Scientist: How does a helical binder cover a site where greasy side chains lie among charges and exposed backbone? The target is [ribosomal protein bS18]-alanine N-acetyltransferase from Marinobacter.

Its sequence is: MGDRTKAYQQVAQGDLIIDNLTPKELPTILEIERGCHSNPWSAGIFEDCFKSTYRLWAARRNGELAGFAVVAYQYDEAHLLNLCVAPAARGLGVARRLLQYLIARSGHDGMQLLLLEVRHSNRPAYRLYCSEGFEQVGVRPDYYPAPNGRENARVMTRPCLL

The starting 92-residue minibinder is: DLGELIRELHEAMSGARTKEERREVSRRFVGRLLAHARRDPEAFQAAANAAARRYPGISFILPLVIGAVYDESSRRRAAEILRERYGVELPD

This is the structural model for those sequences.
């Protein structure tokens, strides 16, 4: 295993373990999802993710699901489709740890580029992604529903390996 | 028809297995996409959004085209990615 993987393993031994999300956790996934998004994914969407070649990562704190990420590989591109942290686990670096793990894992799996979309108004997520080497490269106008209409998505990318 | 063009792009990209195959697909489609984007920006943006909803995981070529043509803050980096990954040179 590479140096990045060893670093993740060492940190996980203390407080946070990252491993595979499982279908039996669906009720907890939906509870966390509802706490993250004004337009949460349905159970059916998550069930489809488990049936596909997606990578579904869990962050666990003291054995409890603290957050999750869903990544779709398409050829040499890794698409971060969802990154979500339970309200009770916020402020503890869980999102950053999941993001760092999925970046390292995607590179190890042979992906060349990571991509994501984020609401224009989601400043905390935008700052997290920038701090982890993502930069905006495009826009999807009026992509997300919003209380008074629709909102743009920023399209952001970074190379998997530096 | 723009909708059919986007459907053709999705199918061609799904069938591409190598970096060179993806570059060839991109070369074949990006000029046609740019023509639509320049001719009717609103229709292009609506079709790109519909495609994102219909084809989850579709290539991000469409938002790159929008970034390269219409979004000042994205233009330079979007053009660089189109050239480096997809082998497409945008006109000035």
């Amino acid at each position: 295993m590479g140096d990045r993987t060893k670093a993740y393993q060492q940190v996980a031994q203390g407080d946070l373990i990252i491993d595979n999300l499982t279908p039996k956790e669906l009720p907890t996934i939906l509870e966390i999802e509802r706490g993250c998004h004004s337009n949460p994914w349905s159970a059916g969407i998550f069930e489809d993710c488990f049936k596909s070649t997606y990578r579904l990562w869990a962050a666990r704190r003291n054995g409890e699901l603290a957050g999750f990420a869903v990544v779709a590989y398409q050829y040499d591109e890794a698409h971060l489709l969802n990154l979500c942290v339970a309200p009770a686990a916020r402020g503890l670096g869980v999102a950053r740890r999941l993001l760092q793990y999925l970046i390292a894992r995607s590179g190890h799996d042979g992906m060349q580029l990571l991509l994501l979309e984020v609401r224009h108004s989601n400043r905390p997520a935008y700052r997290l992604y920038c701090s982890e080497g993502f930069e905006q490269v495009g826009v999807r106008p009026d992509y997300y529903p919003a209380p008074n209409g629709r909102e743009n998505a920023r399209v952001m990318t970074r190379p998997c390996l530096l | 028809d723009l909708g059919e063009l986007i459907r053709e792009l999705h199918e061609a990209m799904s069938g591409a297995r190598t970096k060179e195959e993806r570059r060839e697909v991109s070369r074949r489609f990006v000029g046609r996409l740019l023509a639509h984007a320049r001719r009717d920006p609103e229709a292009f943006q609506a079709a790109a959004n519909a495609a994102a909803r219909r084809y989850p995981g579709i290539s991000f070529i469409l938002p790159l085209v929008i970034g390269a043509v219409y979004d000042e803050s994205s233009r330079r980096r979007a053009a660089e990615i189109l050239r480096e990954r997809y082998g497409v040179e945008l006109p000035d």

Colleague: It has to bury nonpolar surface while finding partners for the polar groups it takes out of water. All the structures and outcomes here come from computation rather than experiment.

Scientist: Is binding preserved in the mutant with alanine 16 to glycine, asparagine 49 to tyrosine and arginine 77 to tryptophan?

Colleague: No, it's predicted to fall, so the start remains our working design. Binder Asn49 hydrogen-bonds to the backbone of target Pro141, Arg77 pairs with target Glu135, and Ala16 only grazes the surface. The mutant has no reliable placement. Losing those polar links may matter, but the replacements can't be separated.

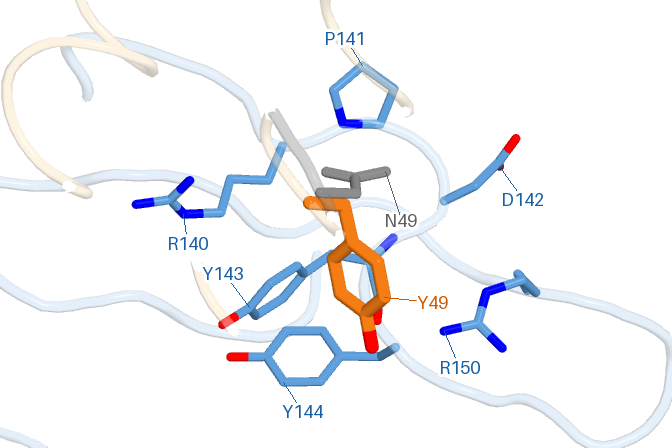
Asparagine 49 to tyrosine, overlaid on the earlier pose near target Pro141 and Tyr143, with the old side chain gray, the new orange and target residues blue. These views use one predicted model apiece and draw its polar contacts as dashes; a bond that most other predictions lack is treated as absent in the text.

Scientist: I'm thinking about phenylalanine 60 to proline. Worth it?

Colleague: Probably, yes. A gain is predicted, and this becomes the working design. In binder helix 4, Phe60 covers target Leu113, Leu115, Val137 and Val155, while proline reaches only Leu115. Proline also tends to strain helices, and the contacts don't explain the gain.

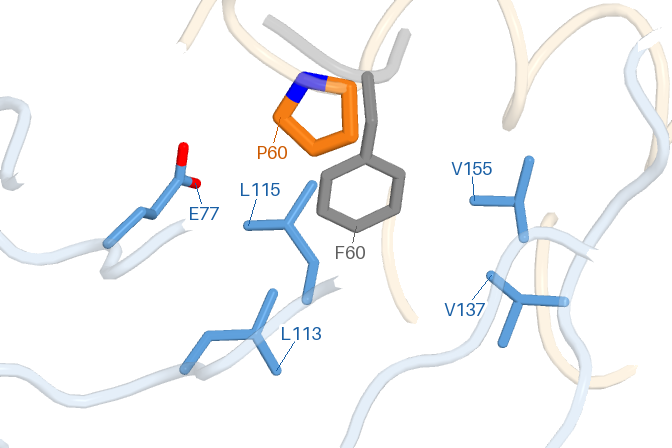
Phenylalanine 60 to proline, beside target Leu113, Leu115, Val137 and Val155.

Scientist: Would alanine 52 to phenylalanine tighten or loosen the grip?

Colleague: Loosen it, by prediction, so alanine stays. Both side chains rest against target Arg140 and Tyr143, but their helix 3 neighbours Ala48 and Arg53 lose hydrogen bonds to those residues. The ring may displace the helix in this setting.

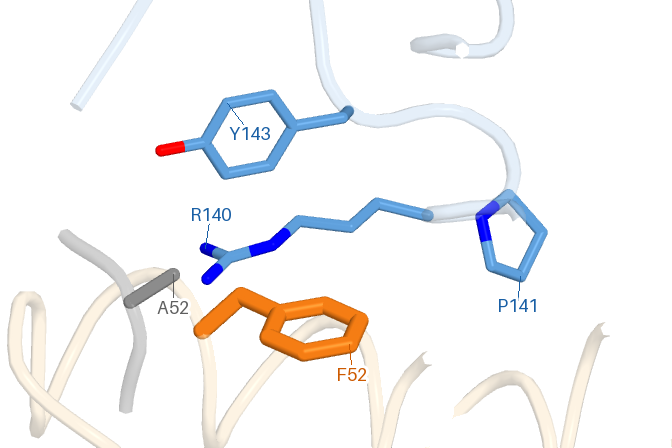
Alanine 52 to phenylalanine, beside target Arg140 and Tyr143.

Scientist: Does binding survive serine 14 to methionine, aspartate 71 to serine and arginine 85 to leucine?

Colleague: It's predicted to drop sharply, and the mutant is set aside. Binder Ser14 and Asp71 hardly meet the target, whereas Arg85 in helix 5 forms salt bridges with target Asp76 and Glu77. Leucine can't supply that charge, a plausible cause, though there's no dependable pose to inspect.

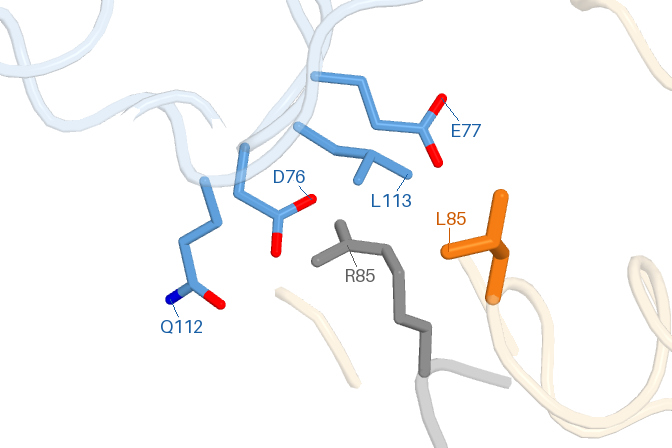
Arginine 85 to leucine, beside target Asp76, Glu77 and Leu113.

Scientist: Is it worth combining alanine 52 to phenylalanine, proline 60 to phenylalanine and proline 63 to aspartate?

Colleague: Probably, yes. The predicted gain is large, and all three enter the working design. Binder Asp63 forms a salt bridge with target Arg140, despite the like charge of target Glu117 nearby. Phe60 covers target Leu113 and Leu115, and Phe52 meets target Arg140 and Tyr143. Removing two prolines may also steady helix 4. The credit is shared, and a replacement that hurts alone can evidently belong to a better combination.

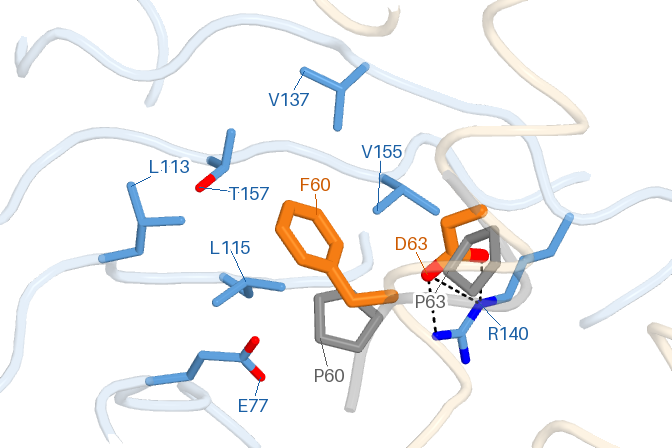
Proline 63 to aspartate and proline 60 to phenylalanine, near target Arg140, Leu113 and Leu115.

Scientist: Would aspartate 63 to tryptophan make the hold tighter or looser?

Colleague: Much looser in the model, so aspartate stays. Tryptophan hydrogen-bonds to target Glu117 and lies against target Arg140 and Val155, but the salt bridge is gone. Extra bulk seems a poor trade for that charge pair.

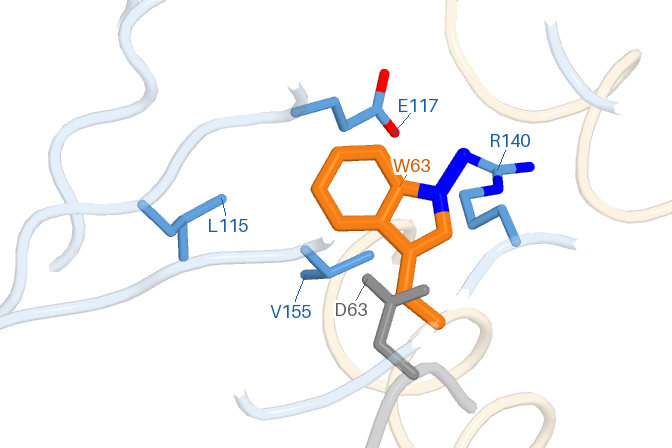
Aspartate 63 to tryptophan, beside target Glu117, Arg140 and Val155.

Scientist: Is binding preserved with phenylalanine 60 to alanine?

Colleague: No, predicted binding is reduced, and we keep the ring. Alanine is too short to cover target Leu113 and Leu115, and binder Asp71 and Ser74 lose hydrogen bonds to target Gln136. Size can't be the whole story, given proline's result in the earlier setting.

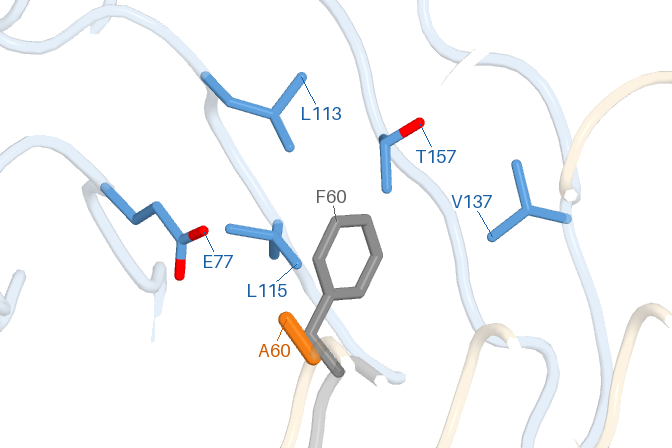
Phenylalanine 60 to alanine, beside target Leu113 and Leu115.

Scientist: What about leucine 64 to arginine, aspartate 71 to asparagine and arginine 85 to asparagine? Worthwhile?

Colleague: Probably not; binding is predicted to fall steeply, so none is kept. No trustworthy pose emerges. The replacements put a charge where binder Leu64 meets target Val137, alter a partner of target Gln136, and remove the positive charge facing target Asp76 and Glu77. Any could contribute.

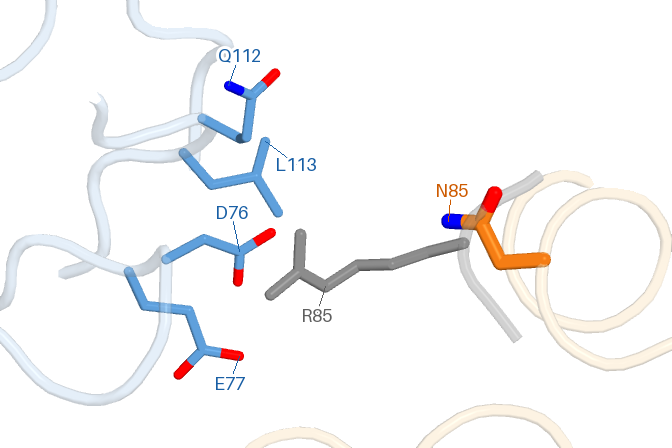
Arginine 85 to asparagine, overlaid on the earlier pose near target Asp76 and Glu77.

Scientist: Would glycine 67 to asparagine tighten or loosen the grip?

Colleague: Tighten it, the prediction says, and it joins the working design. Glycine only skims a target strand, while asparagine reaches from helix 4 to rest on target Gly138 and hydrogen-bond to the backbone of Val139. An amide suits exposed backbone, although the pose also shifts, bringing binder Lys19 onto target Tyr75, so the benefit may be distributed.

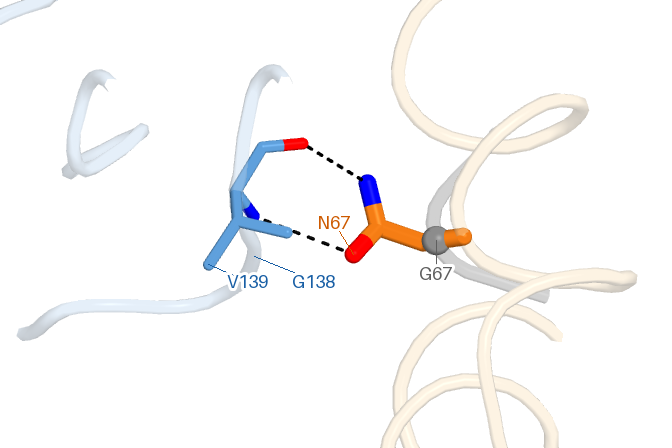
Glycine 67 to asparagine near target Gly138 and Val139, with the old binder overlaid on the new pose.

Scientist: Does serine 73 to glutamate preserve binding?

Colleague: Yes, essentially, as modelled. Neither side chain at this helix 5 position has a lasting partner on the target. Binder Arg77 loses its bridge to target Glu135 without evident cost. Serine stays.

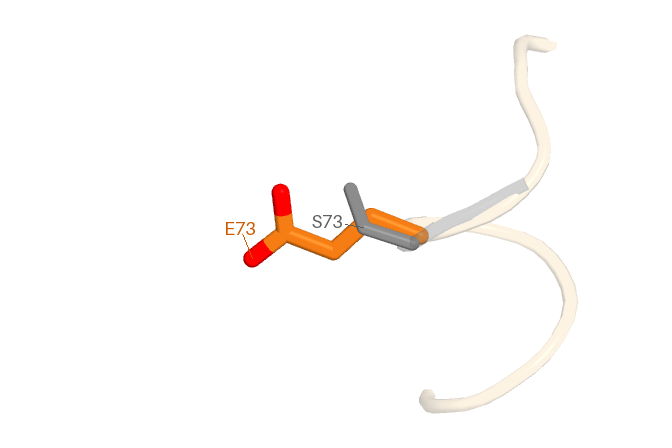
Serine 73 to glutamate, with no target residue close enough to draw.

Scientist: I'm considering asparagine 49 to arginine, phenylalanine 60 to tyrosine and tyrosine 70 to glycine. Worth it?

Colleague: Not for binding; no change is expected, and the working design stands. Binder Tyr60 covers the same patch as phenylalanine. Arg49 gains a hydrogen bond to the backbone of target Pro141 but approaches the positive target Arg150, while Gly70 gives up contact with target Val139 and Pro141. Gains and losses may cancel.

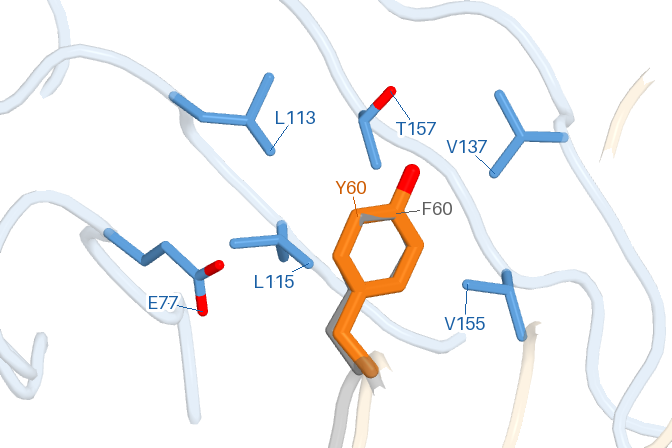
Phenylalanine 60 to tyrosine, among target Leu113, Leu115, Val137, Val155 and Thr157.

Scientist: Tighter or looser with lysine 19 to proline, phenylalanine 52 to alanine and asparagine 67 to alanine?

Colleague: Far looser, by prediction, so all are dropped. Binder Pro19 lets go of target Tyr75, Ala52 no longer reaches target Arg140, and Ala67 lacks the amide that bonds to target Val139. Three separate footholds weaken together, and their shares are unknown.

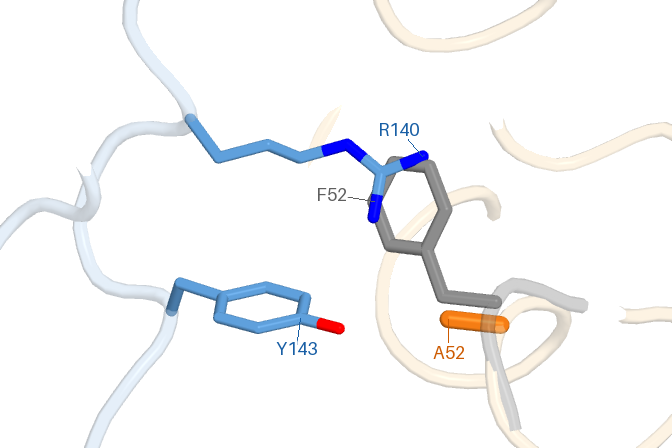
Phenylalanine 52 to alanine, beside target Arg140 and Tyr143.

Scientist: Is binding preserved with serine 14 to glutamate?

Colleague: Yes, it's predicted to be essentially the same. Neither residue engages the target steadily from helix 1, and the working design is unchanged.

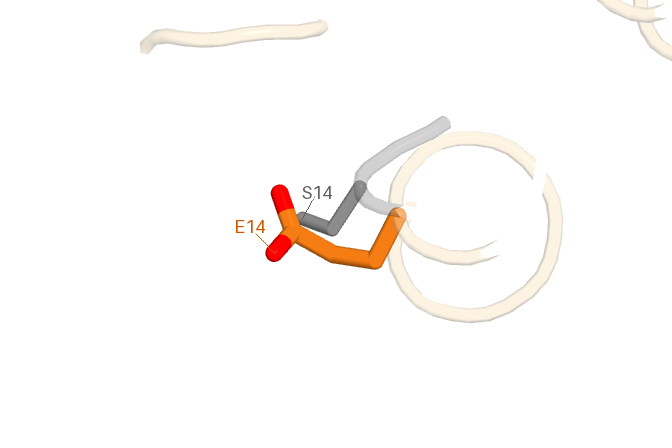
Serine 14 to glutamate, with no target residue near enough to show.

Scientist: Is tyrosine 70 to arginine worth making?

Colleague: Not for binding; no difference is expected, so tyrosine stays. Arginine keeps contact with target Val139 but loses Pro141, while binder Arg22 gains a salt bridge to target Glu77, perhaps compensating.

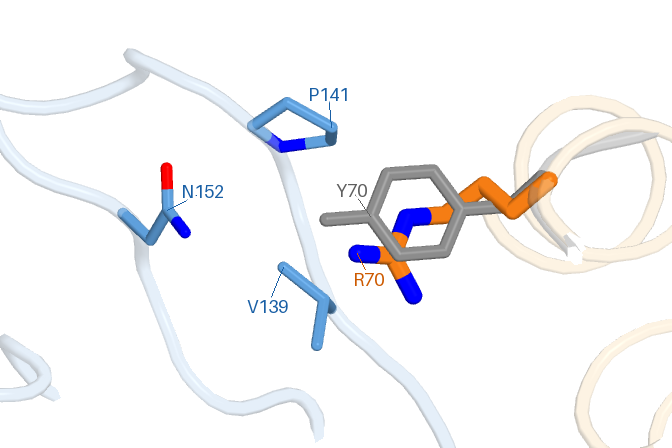
Tyrosine 70 to arginine, near target Val139, Pro141 and Asn152.

Scientist: Would serine 14 to glutamate, alanine 16 to valine and arginine 22 to glutamine tighten or loosen the grip?

Colleague: Tighten it, in the model, making this the working design. Val16, in a binder loop, now leans on target Tyr75. Gln22 in helix 2 stays against that ring and hydrogen-bonds to target Asp76, which also gains a salt bridge from binder Lys19. Glu14 only brushes target Gln74 and is neutral alone, so the other two look likelier contributors, though neither is isolated.

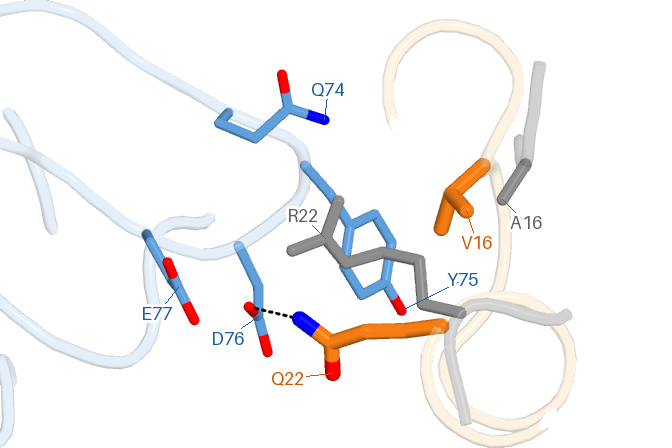
Arginine 22 to glutamine and alanine 16 to valine, near target Gln74, Tyr75 and Asp76.

Scientist: Does binding hold up with phenylalanine 52 to tryptophan?

Colleague: Yes, predicted binding is essentially preserved. The larger ring meets the same target residues, Arg140 and Tyr143, and apparently adds nothing. Phenylalanine stays.

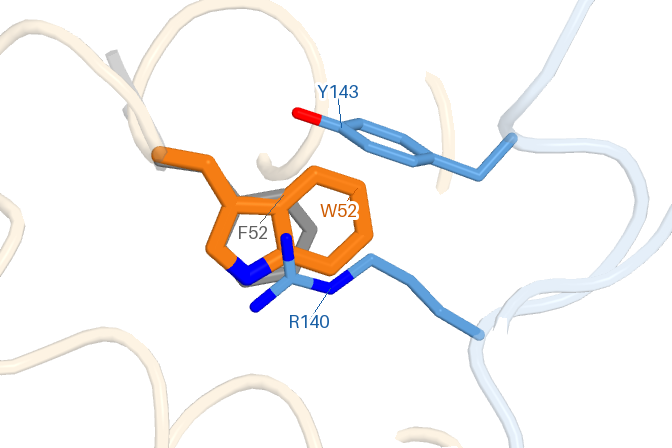
Phenylalanine 52 to tryptophan, beside target Arg140 and Tyr143.

Scientist: I'm thinking about asparagine 67 to isoleucine. Worth it?

Colleague: Probably not; binding is predicted to fall, so asparagine stays. Isoleucine touches target Val137, Gly138 and Val155, but its side chain can't hydrogen-bond to the backbone of target Val139. Binder Phe52 also slips off target Arg140. Taken with glycine and alanine, this suggests that the polar link matters more than added greasy surface.

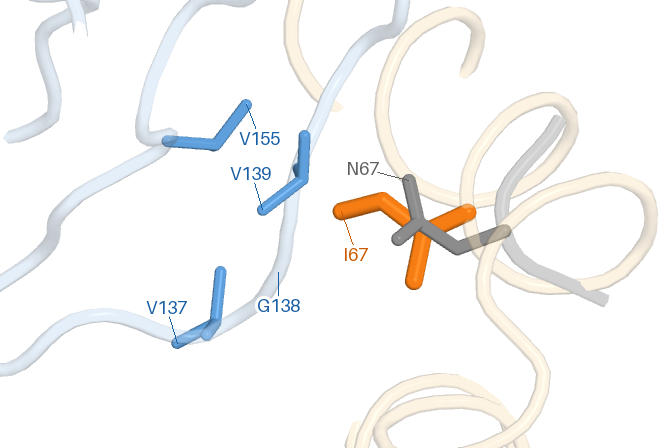
Asparagine 67 to isoleucine, near target Val137, Gly138, Val139 and Val155.

Scientist: Which design comes out best overall?

Colleague: The one carrying Glu14, Val16, Gln22, Phe52, Asp63 and Asn67. It's predicted to bind far better than the start, with a confidently modelled interface.

Its sequence is: DLGELIRELHEAMEGVRTKEEQREVSRRFVGRLLAHARRDPEAFQAAANAAFRRYPGISFILDLVINAVYDESSRRRAAEILRERYGVELPD

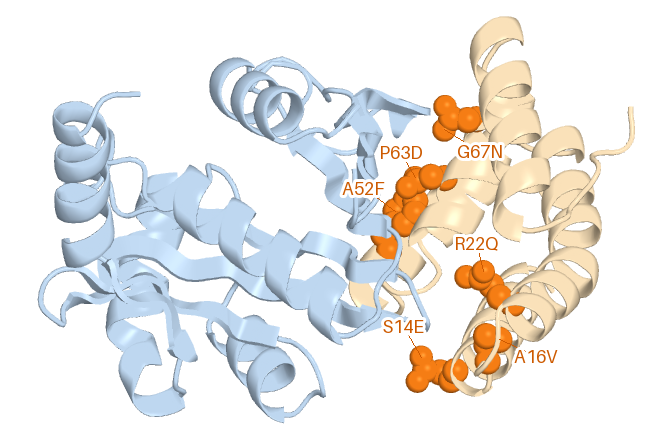
The whole final complex, with the target pale blue, the binder pale orange and side chains that differ from the start as orange spheres.

Scientist: So what does this target want from a binder?

Colleague: The predictions favor a nonpolar centre with matched polar partners around it. In the final setting, that means phenylalanine, or perhaps tyrosine, at binder position 60 over target Leu113 and Leu115, and an aromatic ring at 52 against target Arg140 and Tyr143, though both preferences depend on the surrounding sequence. They favor binder Asp63 opposite target Arg140, Asn67 at the backbone of target Val139, and Val16, Lys19 and Gln22 around target Tyr75 and Asp76. Binder Arg85 seems worth keeping beside target Asp76 and Glu77, although that evidence comes only from combined replacements. They argue against trading the polar links at binder positions 63 and 67 for hydrophobic bulk, or trimming Phe60 to alanine.